Q: What surface does the binder cover on this target, a carboxymuconolactone decarboxylase family protein from Bacilli? The binder is a 94-residue minibinder.

Target: MTLLEYSNIGNTPFEKLLGHNKNLLKYWNNLSDFLSSDGAISKELKEELRRLLAQQNGCQYCKAKGNPTNKFLNEKSLLCIGFVEVYLKSKQNIPESSISLLKETMTDEEIIELITFVLFTTAQQHLGAILRLSE

Starting binder: MKVKTVPLRKKGPPLVVEIFYDDDDEIKYFIVKRRFKTKEEAEKKKKKLLSIDYDFGDPISDDDIHIYQEGDYWYIDVEVSSIADVFLVAAILR

Backbone model:
């Protein structure tokens, strides 16, 4: 049972928790939709990264939406998955060399998209964990 | 056993990962590969790999690192078992 009652605003259990503040939900969804879409990182790869993060970030609702597959190992996915796995162990203490490696093939714009997606997804999963969102 | 080679950069000295799969298409291990013009350069990277703190996985041992000459180049091959360690090793070897 969640630690807050659901609001009447929003389409999913997660959104109904945010829907207690409709402007917060609106801006959250705008950013969420942008970050989840195809960009420098495909939405298929973003879904794999989301599944990896969900294994460790304590959100049972997020974890139940699927497990990592590890089926898409190419230049981009190997770097992005590697970054996420390092992030999950070191959090904000990412070595400078990790960013230097990403810069060998990714632009600053692409790297910011990756980092922001990882941190935003983490914030979402932590919100679900804090409020005990479950299936 | 199948092997897939994935380049980690497009320009400059080659930096690649070899991914080894078993007969069931499950990943068995990785080899991060880099080459240098001199043995001294490769040995410097080996010393760095042996000295780092591996908070993320098992420490890399001497047995995981192979330095050899092929043609005009000195190669360093580093065997690891996780994508996190591929990333960490590649960051050091680059």
């Amino acid at each position: 049972m969640t630690l807050l009652e659901y609001s009447n605003i929003g389409n999913t259990p997660f959104e109904k928790l945010l829907g207690h503040n409709k402007n917060l939900l609106k801006y959250w969804n705008n950013l969420s939709d942008f970050l989840s879409s195809d960009g420098a990182i495909s939405k298929e790869l973003k879904e794999e990264l989301r599944r990896l993060l969900a294994q460790q970030n304590g959100c049972q609702y997020c974890k139940a939406k699927g497990n990592p597959t590890n089926k898409f190992l190419n230049e981009k996915s190997l770097l992005c998955i590697g970054f996420v796995e390092v992030y999950l162990k070191s959090k904000q203490n990412i070595p400078e060399s990790s960013i230097s490696l990403l810069k060998e093939t990714m632009t600053d714009e692409e790297i910011i998209e990756l980092i922001t997606f990882v941190l935003f997804t983490t914030a979402q999963q932590h919100l679900g964990a804090i409020l005990r969102l479950s299936e | 056993m199948k092997v897939k080679t994935v380049p980690l950069r497009k320009k400059g000295p080659p930096l690649v990962v070899e991914i080894f799969y078993d007969d069931d298409d499950e990943i068995k291990y990785f080899i991060v590969k880099r080459r240098f013009k001199t043995k001294e350069e490769a040995e410097k990277k080996k010393k760095k790999l042996l000295s780092i703190d591996y908070d993320f996985g098992d420490p890399i041992s001497d047995d995981d690192i192979h330095i050899y000459q092929e043609g005009d180049y000195w190669y360093i091959d580093v065997e690891v078992s996780s994508i996190a360690d591929v990333f960490l090793v590649a960051a050091i070897l680059r």

A: A largely helical patch, with greasy L73, L78, L79, I81, V86 and L101 bordered by charged E75, E85, K89 and E104. The binder meets it with its second helix, its first strands and nearby loops. Every structure and binding verdict here is computed rather than measured.

Q: With that binder as the baseline, does R9A/I83G tighten or loosen the modelled complex?

A: It loosens it greatly. Binder I83 packs against target L73, L78 and I81, whereas glycine offers only a backbone hydrogen bond to E85. A9 also gives up the salt bridge to target E104. Either loss could matter.

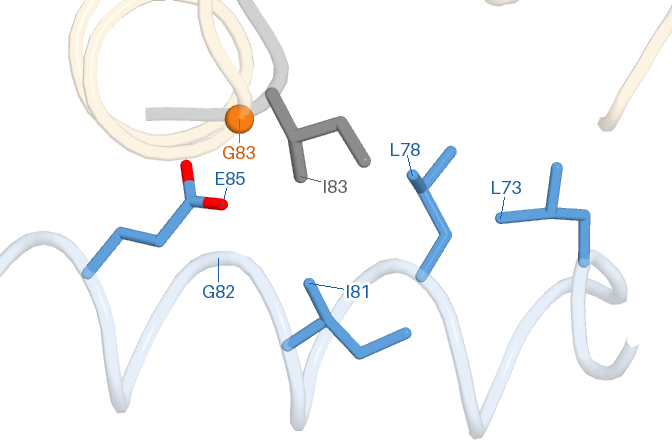
I83G beside target L73, L78 and I81, with the old side chain gray, the new one orange and target residues blue. These views use one predicted model apiece and draw its polar contacts as dashes; a bond that most other predictions lack is treated as absent in the text.

Q: Would you expect P7K/F56Y to destabilise the complex?

A: No, predicted stability stays about the same. Binder position 7 only grazes target E75 with either residue. In another loop, Y56 keeps its contact with target K89 and trades V86 for S90.

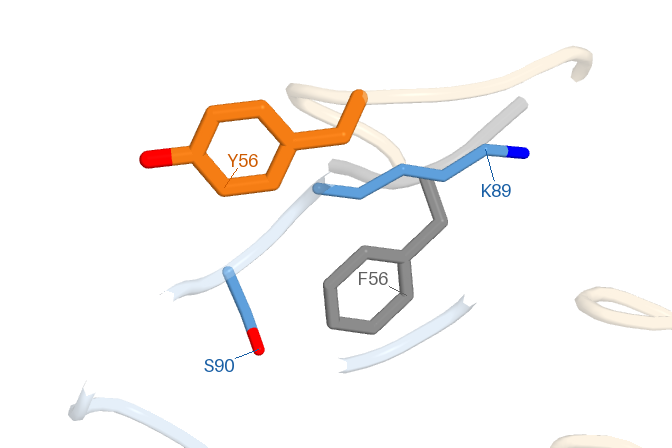
F56Y near target K89 and S90, with the old binder laid onto the new pose.

Q: Is K10H/I83A/A91V an upgrade?

A: No, a predicted downgrade. Binder position 10 stays peripheral, and V91 touches target S97 and L101 as alanine does. A83 loses the packing against target L73, L78 and I81, making it the likeliest cause, though binder R9 and R94 also shed contacts.

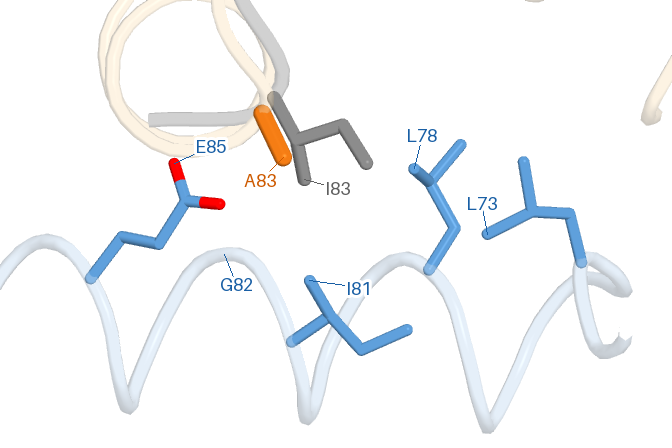
I83A beside target L73, L78 and I81.

Q: Does I83R/F87L tighten or loosen the modelled complex?

A: Neither, to any clear degree. Binder R83 lies along target L78 and I81, hydrogen-bonds to N70 and forms a salt bridge with E85. L87 still covers target G82 and F83 but lacks the ring's reach to L79, V86 and L102. Gains and losses may cancel.

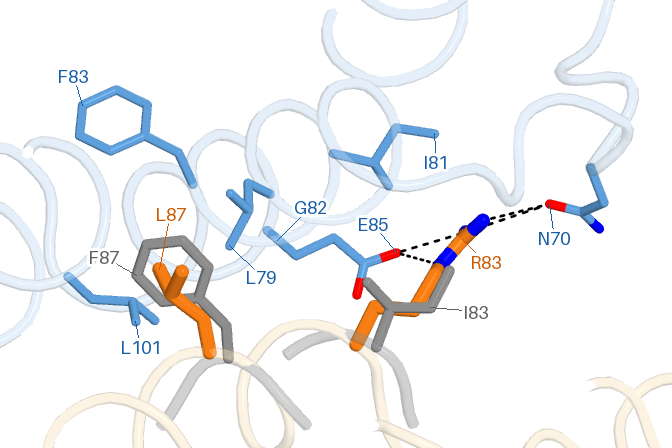
I83R and F87L around target N70, G82, F83 and E85.

Q: Would you expect F56Y/A91S to destabilise the complex?

A: No, stability is likely much the same. Binder Y56 retains target K89 while losing V86, and S91 is small enough to sit against target S97 and L101 like alanine.

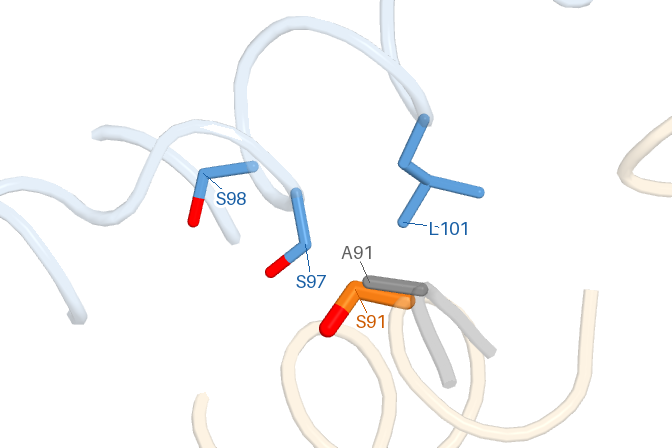
A91S beside target S97, S98 and L101.

Q: Is K10R an upgrade?

A: No, more of a sidegrade in the model. The binder loop goes from brushing target E75 to forming a salt bridge with it, but binder R94 loses its bridge to E104. One charge pair seems to replace another.

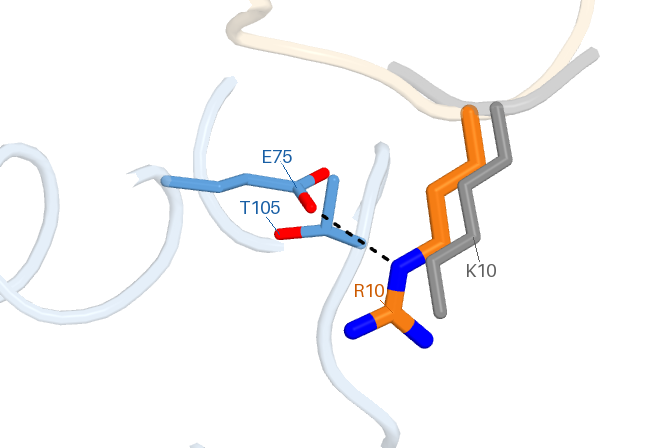
K10R near target E75 and T105.

Q: Does F56S/R94K tighten or loosen the modelled complex?

A: Neither. Binder S56 exchanges aromatic packing for a backbone hydrogen bond with target K89. K94 keeps the hydrogen bond to target S100 and adds L101, but drops the E104 salt bridge. Neither the ring nor the bridge appears essential.

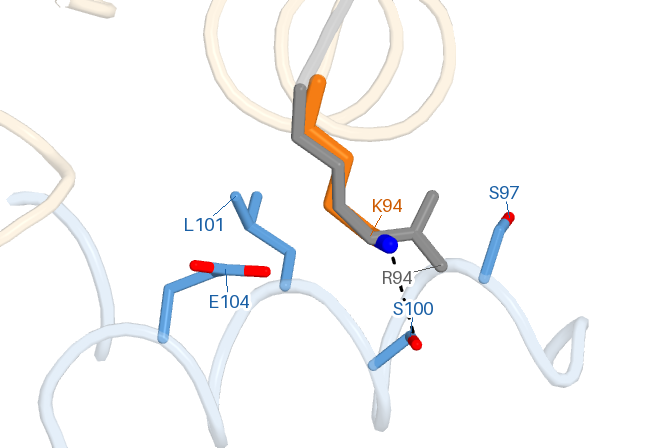
R94K beside target S100, L101 and E104.

Q: Would you expect R94N to destabilise the complex?

A: No, the complex is likely stabilised, and this becomes the baseline. At the binder's C-terminus, arginine hydrogen-bonds to target S100 and pairs with E104. Asparagine instead rests on L101 and hydrogen-bonds to E104. Binder R9 loses its salt bridge too, while K10 gains target T105 and L88 gains V86. A compact amide may let this edge settle better.

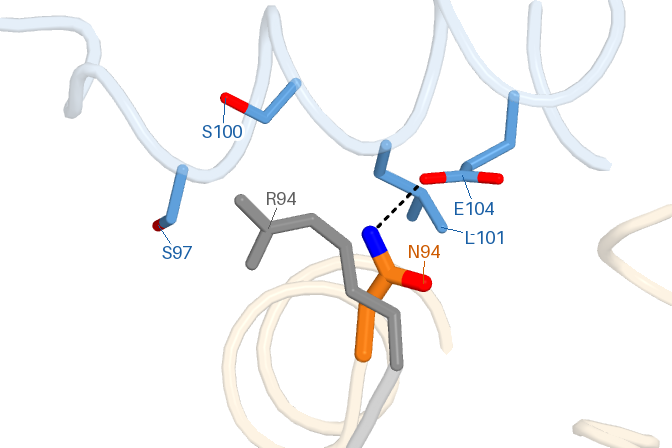
R94N beside target S100, L101 and E104.

Q: Is R9K/F56Y an upgrade on that baseline?

A: No, a predicted sidegrade. Both conservative substitutions keep their partners, binder K9 against target E104 and Y56 against K89. A new hydrogen bond from binder K10 to the target's T105 backbone brings no evident benefit.

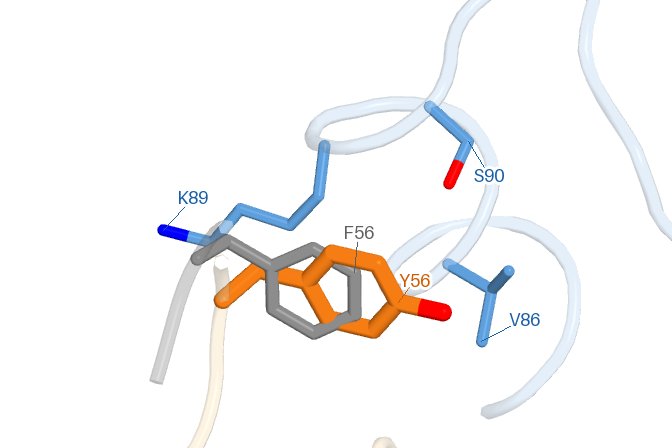
F56Y near target V86, K89 and S90.

Q: Does R9Y/I83S/F87N tighten or loosen the modelled complex?

A: It loosens it severely, leaving no reliable pose. Binder I83 and F87 cover the target's greasy patch in the baseline, and small polar replacements probably cannot. The effect of tyrosine where R9 meets target E104 cannot be separated out.

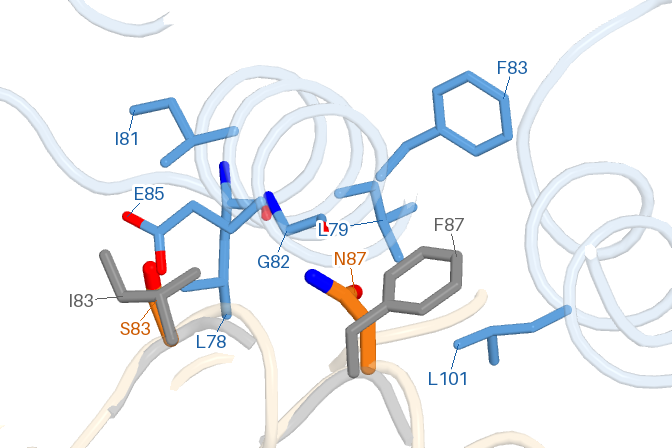
I83S and F87N near target L78, I81, F83 and L101, with the variant laid onto the earlier design's pose.

Q: Would you expect K4E/I83R/F87L to destabilise the complex?

A: No, predicted stability hardly moves. Binder R83 again reaches target N70 and E85, and L87 covers G82 and F83. On the first strand, E4 loses lysine's hydrogen bond to the target's L73 backbone. Binder N94 lets go of E104, while Y54 picks up target P95, perhaps in compensation.

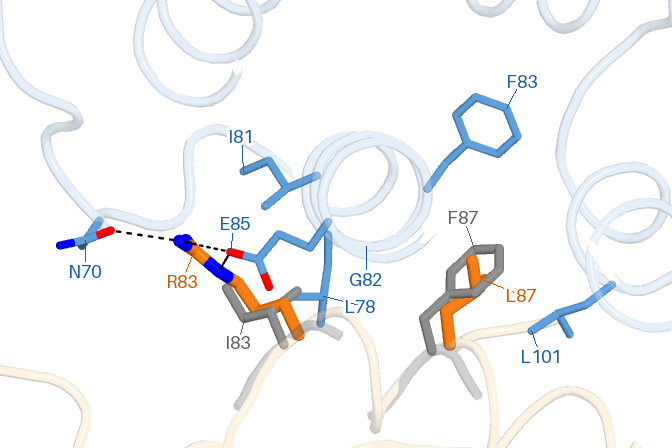
I83R and F87L around target N70, I81, F83 and E85.

Q: Is L8Y/R9S/L88M an upgrade?

A: No, a computed downgrade. Binder Y8 extends from target L79 to L78 and L101, and M88 keeps leucine's contact with V86, but S9 barely reaches E104. The shortened side chain may be responsible, or tyrosine may fit poorly despite touching more.

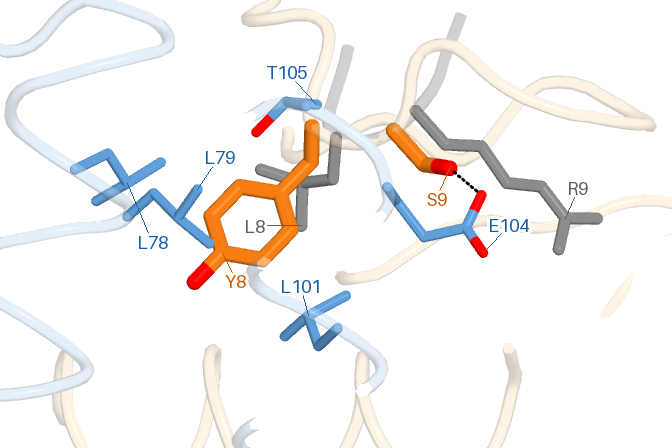
L8Y and R9S near target L78, L79, L101 and E104.

Q: Does F56K/F87L/N94Q tighten or loosen the modelled complex?

A: It loosens it. Binder K56 leaves target K89, plausibly through charge repulsion. Q94 hydrogen-bonds to the target's S97 backbone instead of E104, and L87 loses L79, S98 and L102. Since F87L also appears in neutral designs, the other substitutions are stronger suspects.

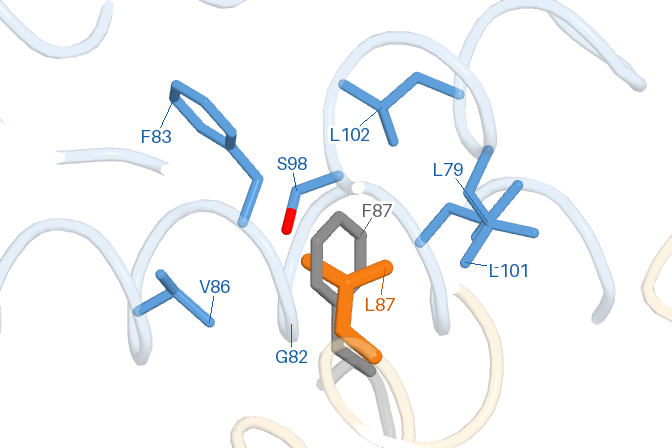
F87L among target L79, G82, F83, V86 and L101.

Q: Would you expect K4L/I83F/F87L to destabilise the complex?

A: No, it is likely stabilised, and all three substitutions enter the baseline. Binder F83 keeps isoleucine's partners, target L73, L78 and I81, and spreads to N70 and E85. One helical turn along, L87 covers a smaller area at target G82, F83 and S98. L4 gives up the hydrogen bond to L73. The ring may be more useful at binder position 83 than at 87, though no design isolates it.

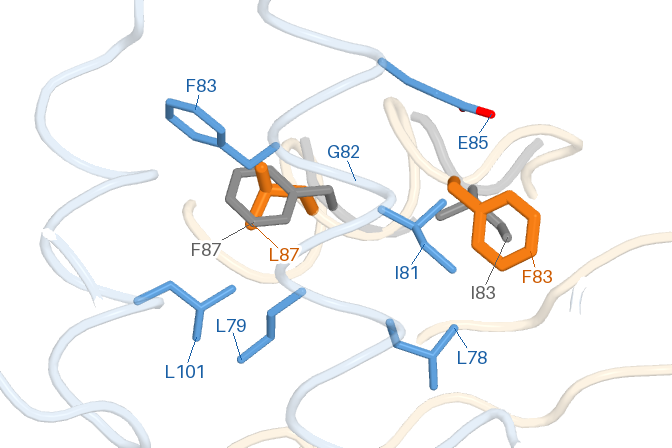
I83F and F87L around target L78, I81, G82, F83 and E85.

Q: Is V6S/S82R/L87V an upgrade?

A: No, a large predicted downgrade, with no trustworthy pose. In the baseline, binder V6 rests on target N74, E75 and L78, and S82 grazes E85 and K89. Serine removes a greasy contact, arginine adds bulk and charge near K89, and valine at 87 is shorter and less suited to a helix. Any could contribute.

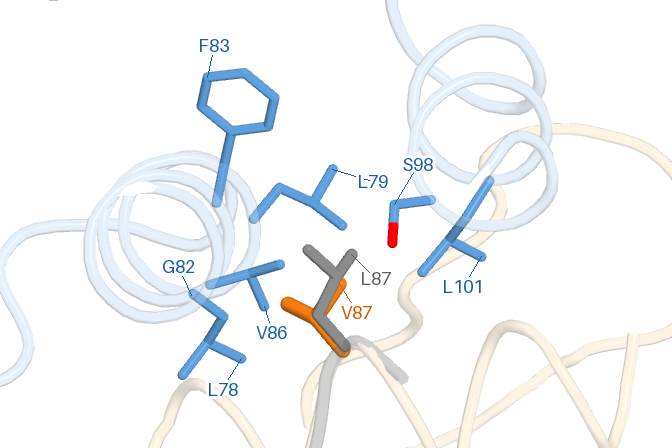
L87V near target G82, F83 and S98.

Q: Does A84H tighten or loosen the modelled complex?

A: Neither. Binder H84 keeps alanine's contacts with target E85 and V86 and adds K89. Binder D55 gains a salt bridge to K89, but F56 loses its packing there, so contacts seem merely redistributed.

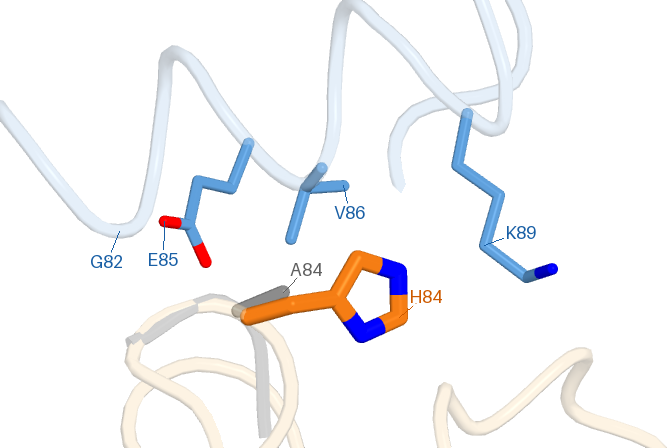
A84H beside target E85, V86 and K89.

Q: Would you expect R9K/G57A to destabilise the complex?

A: No, it is likely stabilised, and both join the baseline. Where binder R9 simply leans on target E104, K9 also hydrogen-bonds to the backbones of K103 and M106, and its own backbone bonds to E104. Lysine's amine suits the exposed carbonyls at a helix end. A57 only brushes target K89 but may stiffen a loop where glycine has no steady contact. R9K is neutral alongside F56Y in the earlier design, so the gain may depend on A57 or the newer baseline.

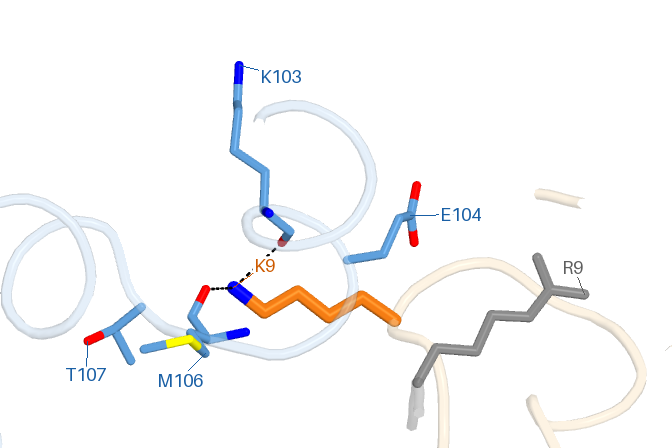
R9K near target K103, E104, M106 and T107, with the old binder laid onto the new pose.

Q: Is K9E/D55Y/F83K an upgrade?

A: No, a steep predicted downgrade, with no dependable pose. Binder E9 cannot donate lysine's side-chain hydrogen bonds and brings negative charge toward target E104. Y55 removes the salt bridge with target K89, and K83 removes the ring from L73, L78 and I81. Arginine is tolerated at 83, so positive charge alone is an unlikely explanation.

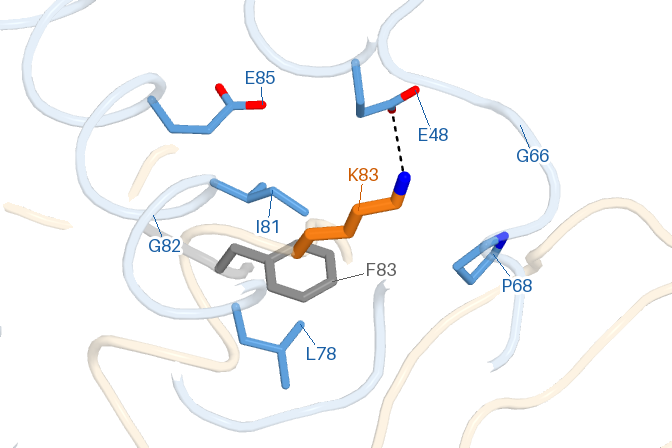
F83K near target L78, I81 and E85.

Q: Does L88I tighten or loosen the modelled complex?

A: Neither, so the baseline stands. Binder I88 keeps leucine's contact with target V86 and loses P95, apparently at little cost.

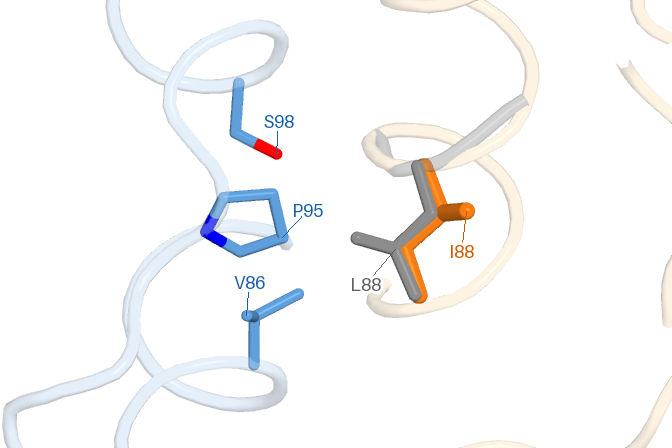
L88I near target V86, P95 and S98.

Q: Which design comes out best overall?

A: The one carrying K4L/R9K/G57A/I83F/F87L/R94N, predicted to bind far better than the start, with a confidently modelled interface.

Final binder: MKVLTVPLKKKGPPLVVEIFYDDDDEIKYFIVKRRFKTKEEAEKKKKKLLSIDYDFADPISDDDIHIYQEGDYWYIDVEVSSFADVLLVAAILN

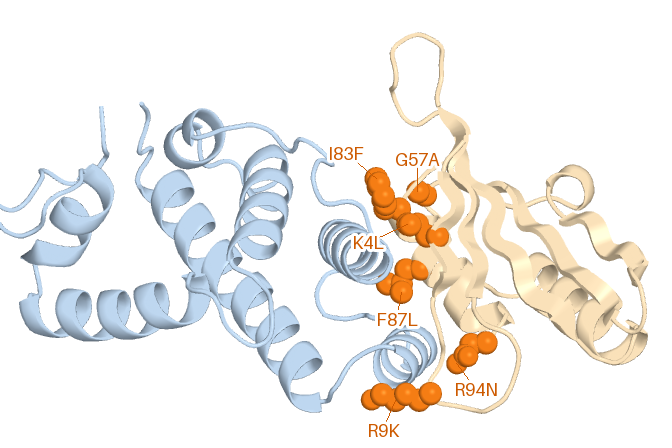
The final complex, with the target pale blue, the binder pale orange and side chains that differ from the start as orange spheres.

Q: What does this target want from a binder?

A: The predictions favor a large side chain at binder position 83 over target L73, L78 and I81, with phenylalanine in the best design. Position 87 suits leucine or phenylalanine against target G82 and F83. Around that core, they favor lysine at 9 for the target backbone near E104, and asparagine at 94 beside L101, the one gain traced to a single substitution. Binder positions 10, 84, 88 and 91 accept some variation, and an added salt bridge is no guarantee of improvement.

The predictions disfavor designs with glycine, alanine, serine or lysine at 83, asparagine or valine at 87, or alanine, serine, tyrosine or glutamate at 9. Each of these comes with other substitutions, so the individual blame remains an inference.